Q: What surface does the binder cover on this target, a winged helix DNA-binding domain-containing protein from Actinomycetes?

A: A mostly helical one, with hydrophobic patches among polar and charged side chains. All structures and binding outcomes here come from computation, not measurement.

Q: The target sequence is: MAPTDFDGVLLDPTRLSIVALLAGVEWAEFGWVRDEAGLSPSALSKQISTLEAKGYVEVEKGYVGKRPRTWVNLTADGRRALESHVAALNRIVEDSRRAGAAGGSSGTGGTGGTGGTGEG

The starting design, a 79-residue minibinder, is: SKEEAEFASKVISEAIRIARENGKEEALRYLKRERKRIRKQSGRPQYLAALFIAQFLINSEDYELLERFLEFVEKLINQ

How do they meet?

A: The binder's helix 2 lies by the target's Glu36 and Gly38. Helix 3 runs from the target's Pro13 across Leu16, Ser17 and Leu21 to Leu82 and Val86, and helix 4 covers its Leu89, Asn90 and Val93. Each round makes substitutions in the binder's template, meaning the best design so far.

Q: With Leu48 to His and Leu57 to Glu, is the design expected to keep, gain or lose binding?

A: It is likely to lose binding. In the template, Leu48 grazes the target's Ser17 and Ala37, and Leu57 rests on its Val86. The variant cannot be placed reliably. A charge beside that valine may be costly, but the two substitutions cannot be separated.

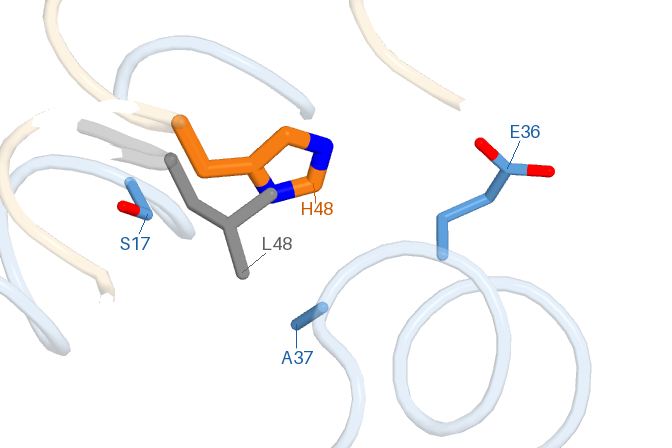
Leu48 to His near the target's Ser17, Glu36 and Ala37, with the old side chain gray, the new one orange and target residues blue, as in all close-ups. Here and below, any dashes link polar atoms that lie close in one sampled model; the text follows the consensus of the predictions, so the two can differ.

Q: Does the variant with Lys32 to Arg and Phe69 to His lose affinity?

A: No, it is predicted to gain affinity, and becomes the template. Lys32 only brushes the target's Glu36, whereas arginine forms a salt bridge with it, and the binder's Arg35 gains a hydrogen bond to its backbone. His69 gives up phenylalanine's contact with the target's Leu89. The firmer hold on Glu36 plausibly explains the gain, though neither substitution is tested alone.

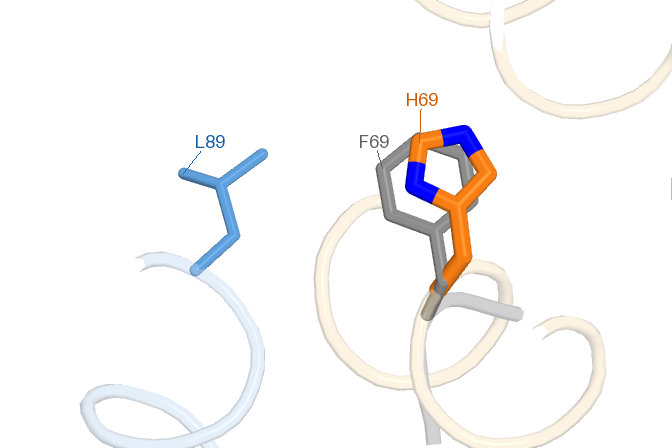
Phe69 to His beside the target's Leu89.

Q: Suppose Arg68 to Glu is introduced. What happens to binding?

A: Predicted binding decreases sharply. Arg68 lies against the target's Asn90 and pairs with its Glu94, despite the like charge of the target's Arg97 nearby. With glutamate, no dependable arrangement emerges, perhaps because attraction to Glu94 turns into repulsion.

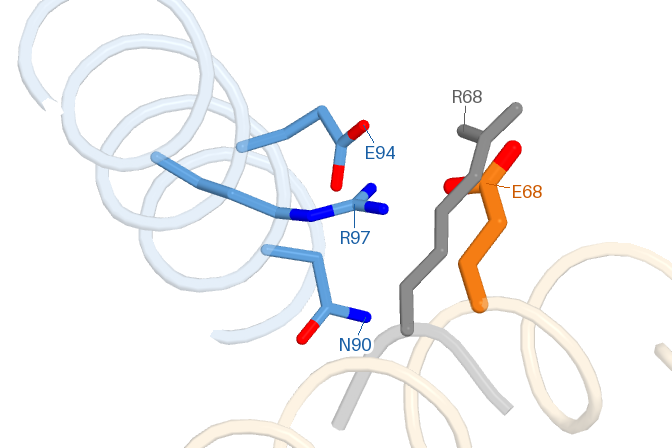
Arg68 to Glu with the target's Asn90, Glu94 and Arg97.

Q: Is the Asn59 to His variant a poorer binder than the template?

A: No, it is a better predicted binder, and is carried forward. Asn59 hardly reaches the target's Gly24, while histidine settles against it. Glycine leaves the backbone exposed, which may suit a flat ring. The binder's Gln46 loosens from the target's Pro13, but the balance is favorable.

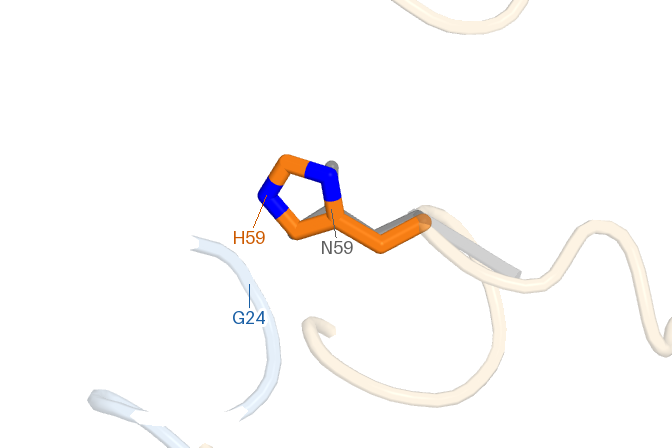
Asn59 to His beside the target's Gly24.

Q: Should Gln46 to Glu with Leu65 to Glu keep, gain or lose binding?

A: A gain is expected, and both enter the template. Position 46 skims the target's Pro13 before and after. Leu65 leans on the target's Val86 and Asn90, while Glu65 hydrogen bonds to Asn90, whose amide suits a polar partner. That bond may outweigh the lost packing, including that of the binder's Ala49 against the target's Leu16, but the credit belongs to the pair.

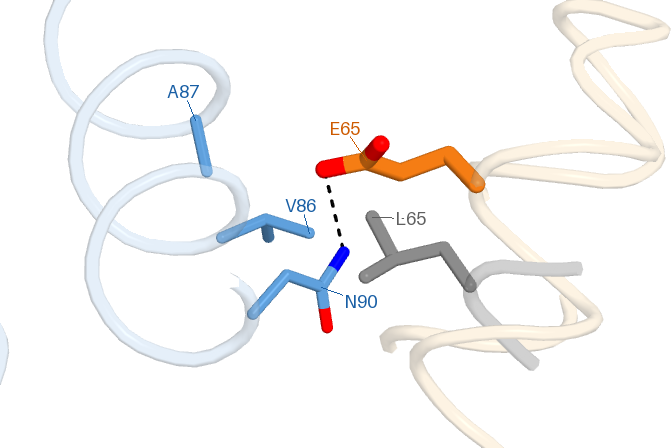
Leu65 to Glu near the target's Val86, Ala87 and Asn90.

Q: Do Lys36 to Glu and Phe52 to Leu cost affinity?

A: Yes, much of the predicted affinity is lost. The binder's Lys36 forms a salt bridge with the target's Glu36. Glutamate puts like charges together instead, and the bridge from the binder's Arg32 also disappears. Leu52 keeps phenylalanine's contacts with the target's Ser17 and Leu21 and adds Ala20, so the charge reversal is the likelier cause.

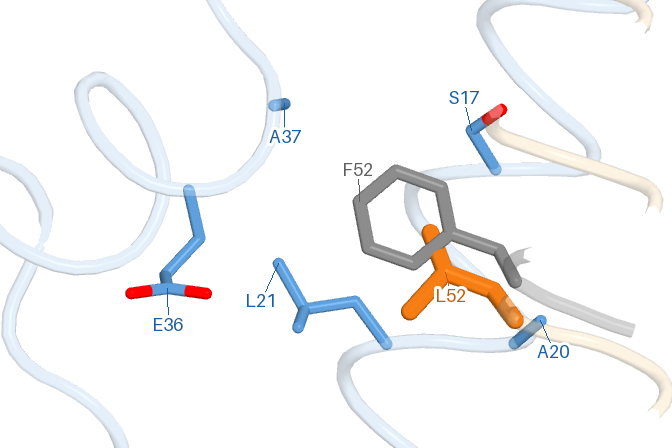
Phe52 to Leu among the target's Ser17, Ala20, Leu21, Glu36 and Ala37.

Q: What happens to binding with Arg39 to Ser, Phe52 to Thr and Phe72 to Tyr?

A: It decreases steeply in the prediction. Ser39 loses arginine's contact with the target's Gly38, and the binder's Arg32 again parts from the target's Glu36. Thr52 still meets the target's Ser17 and Leu21, plus Ala20, and Tyr72 stays on its Leu89 and Val93. Hydroxyl groups beside hydrophobic residues may be unfavorable, but no single cause stands out.

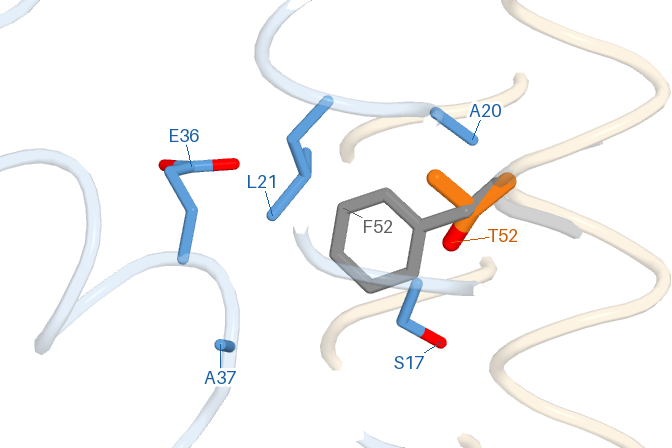
Phe52 to Thr among the target's Ser17, Ala20, Leu21, Glu36 and Ala37.

Q: Do Ile53 to Tyr and His59 to Tyr make a poorer binder than the template?

A: Yes, a far poorer one is predicted. Ile53 sits against the target's Leu16 and Val86, and His59 against its Gly24. The variant has no trustworthy placement. Tyrosine may be too bulky for position 53, though the other ring could also contribute.

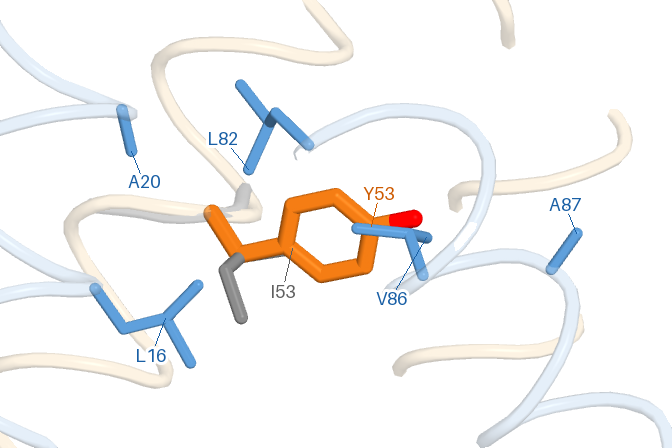
Ile53 to Tyr, overlaid on the template's pose, with the target's Leu16, Ala20, Leu82, Val86 and Ala87.

Q: Is binding expected to hold, rise or fall with Pro45 to Val and Arg68 to Met?

A: It is likely to fall. Val45 meets the target's Pro13 as proline does. Met68 touches the target's Asn90, Val93 and Glu94 but cannot keep arginine's salt bridge with Glu94. The binder shifts, bringing its Lys75 against the target's Ser96. Losing the charge at 68 is a plausible cause, consistent with the glutamate result.

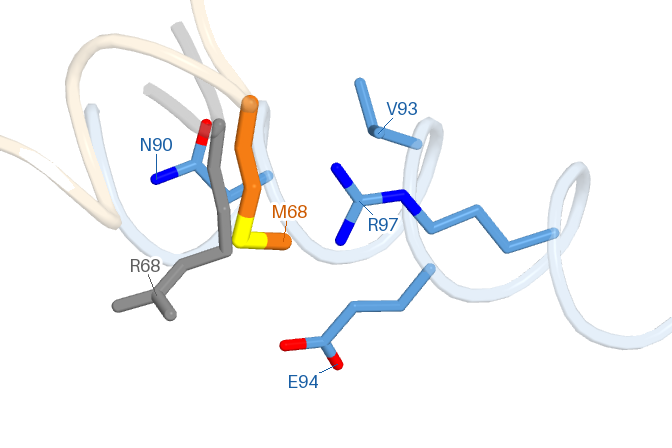
Arg68 to Met with the target's Asn90, Val93, Glu94 and Arg97.

Q: Does Phe52 to Ala alone lose affinity?

A: No, predicted affinity is about the same, and the template stays. The binder repositions so that alanine still contacts the target's Ser17 and Leu21, while the binder's Ala49 regains the target's Leu16. The ring seems dispensable here, which also casts suspicion on the substitutions that accompany Leu52 and Thr52.

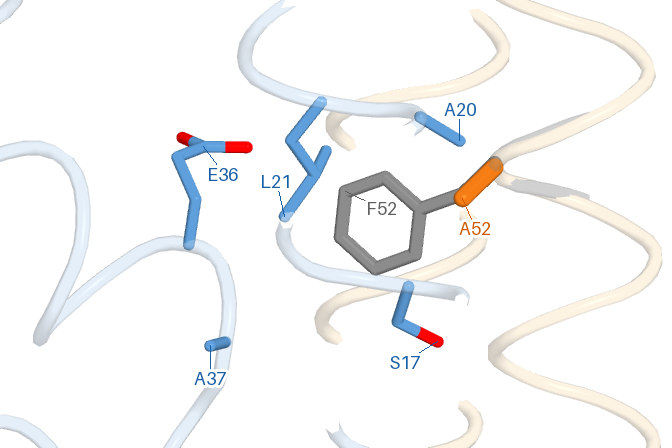
Phe52 to Ala among the target's Ser17, Ala20, Leu21, Glu36 and Ala37.

Q: And what happens to binding with Phe52 to Gly and Phe72 to His?

A: A large decrease is predicted. Gly52 leaves the target's Ser17 and Leu21 and only grazes Ala20, while His72 keeps the target's Val93 but loses Leu89. The binder moves, breaking Arg32's salt bridge and Arg35's backbone hydrogen bond to the target's Glu36. Glycine may weaken helix 3, and histidine may be too polar for the patch at 72.

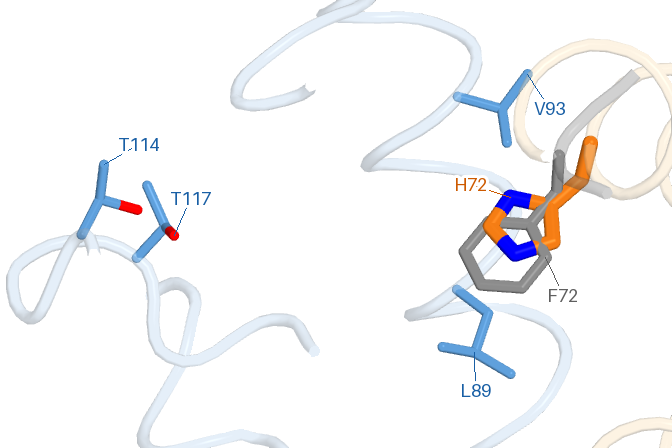
Phe72 to His with the target's Leu89, Val93, Thr114 and Thr117.

Q: Is the variant with Arg39 to Asn, Pro45 to Lys and Lys75 to Tyr a poorer binder than the template?

A: No, it is modelled as a better binder, and all three are kept. The binder shifts, Asn39 has less contact than arginine with the target's Gly38, and Lys45 takes proline's place against the target's Pro13. Where Lys75 scarcely reaches the target's Val93 and Ser96, tyrosine lies against both. Its broad ring may supply the gain, but is not tested alone.

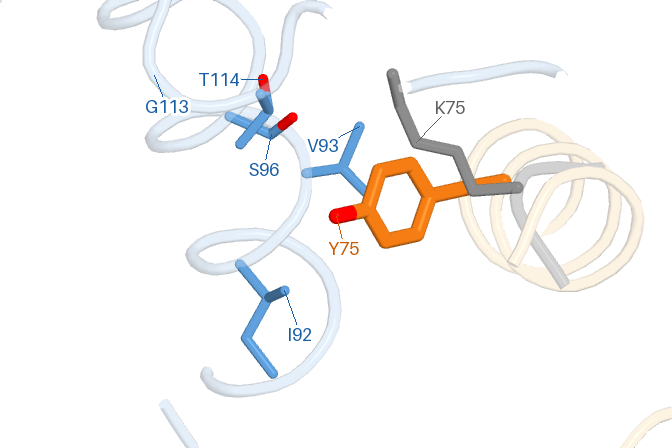
Lys75 to Tyr with the target's Ile92, Val93, Ser96, Gly113 and Thr114.

Q: Is Ile53 to Val expected to keep, gain or lose binding?

A: It is likely to gain, and joins the template. Valine retains isoleucine's contacts with the target's Leu16 and Val86, and the binder's His69 now hydrogen bonds to the target's Asn90. The smaller side chain may let the helices seat more snugly, which fits the suspicion that tyrosine crowds this spot.

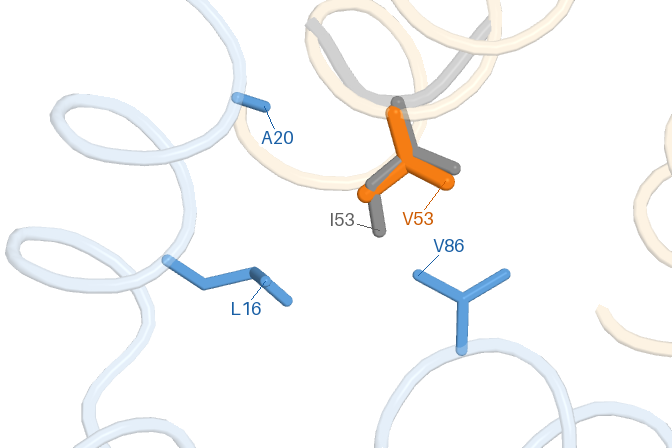
Ile53 to Val with the target's Leu16, Ala20 and Val86.

Q: Does Phe52 to Ala together with His69 to Phe lose affinity?

A: Yes, affinity is predicted to drop. Ala52 keeps the target's Ser17 and Leu21, but Phe69 forfeits histidine's hydrogen bond to Asn90 and only skims that residue and Leu89. The binder's Lys36 also loses its salt bridge. Since Ala52 is neutral in an earlier template, suspicion falls on position 69.

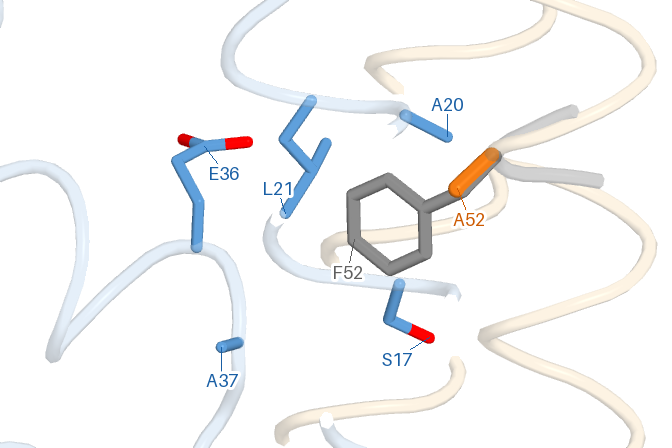
Phe52 to Ala near the target's Ser17, Ala20, Leu21, Glu36 and Ala37.

Q: Suppose His69 to Lys is introduced. What happens to binding?

A: Computed binding decreases greatly. His69 both rests against the target's Asn90 and hydrogen bonds to it, while the lysine variant finds no convincing position. Lysine can donate hydrogen bonds too, so histidine's compact shape and lack of a full charge may matter.

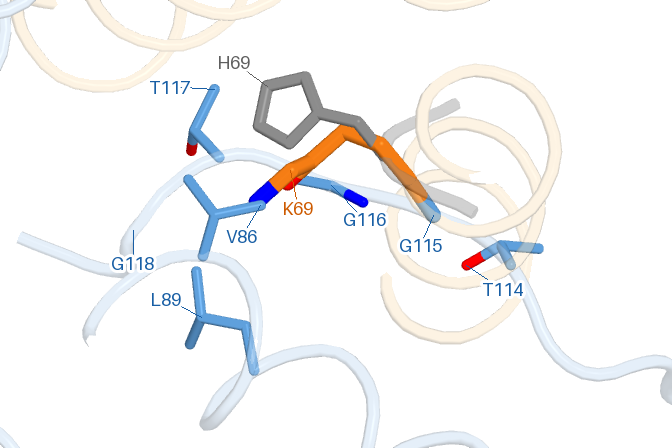
His69 to Lys with the target's Val86, Leu89 and Thr114 through Gly118.

Q: Do Ser9 to Ala and Ile77 to Ala give a poorer binder than the template?

A: No, a roughly equivalent one is predicted, and neither is adopted. These positions, in helices 1 and 4, make no lasting target contact before or after. The binder's Tyr75 slips off the target's Ile92 at little apparent cost.

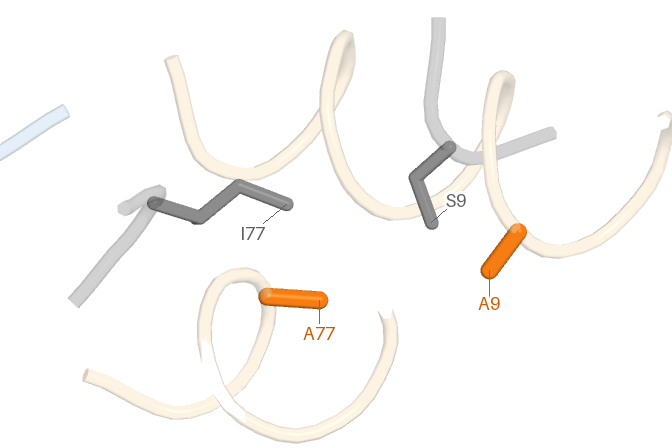
Ser9 to Ala and Ile77 to Ala, with no target residue close enough to show.

Q: Which design is best overall?

A: The template that Ile53 to Val completes, also carrying Arg32, Asn39, Lys45, Glu46, His59, Glu65, His69 and Tyr75. It is predicted to bind far better than the start, with a confidently modelled interface.

Its sequence is: SKEEAEFASKVISEAIRIARENGKEEALRYLRRERKRINKQSGRKEYLAALFVAQFLIHSEDYEELERHLEFVEYLINQ

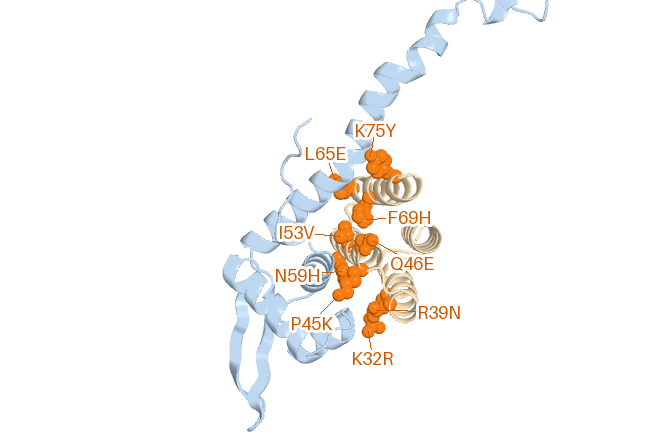
The final complex, with the target pale blue, the binder pale orange and side chains that differ from the start as orange spheres.

Q: What does this target want from a binder?

A: The predictions favor positive charge around the target's Glu36, from the binder's Arg32, Arg35 and Lys36. On helix 3, they favor small hydrophobic residues, Ala49 and Val53, against the target's Leu16, with Phe56 over its Ala20, Ala23 and Leu82, and His59 on its Gly24. Position 52 accepts phenylalanine or, in one template, alanine.

On helix 4, they favor Glu65 and His69 hydrogen bonding to the target's Asn90, with Arg68 alongside and Glu71 paired with the target's Arg97. Aromatic Phe72 and Tyr75 cover the target's Leu89, Ile92 and Val93.

The predictions most directly disfavor glutamate at binder position 68 and lysine at 69. Combined substitutions also warn, less certainly, against negative charge at 36 or 57, glycine at 52, bulk at 53, and more polar rings at 72.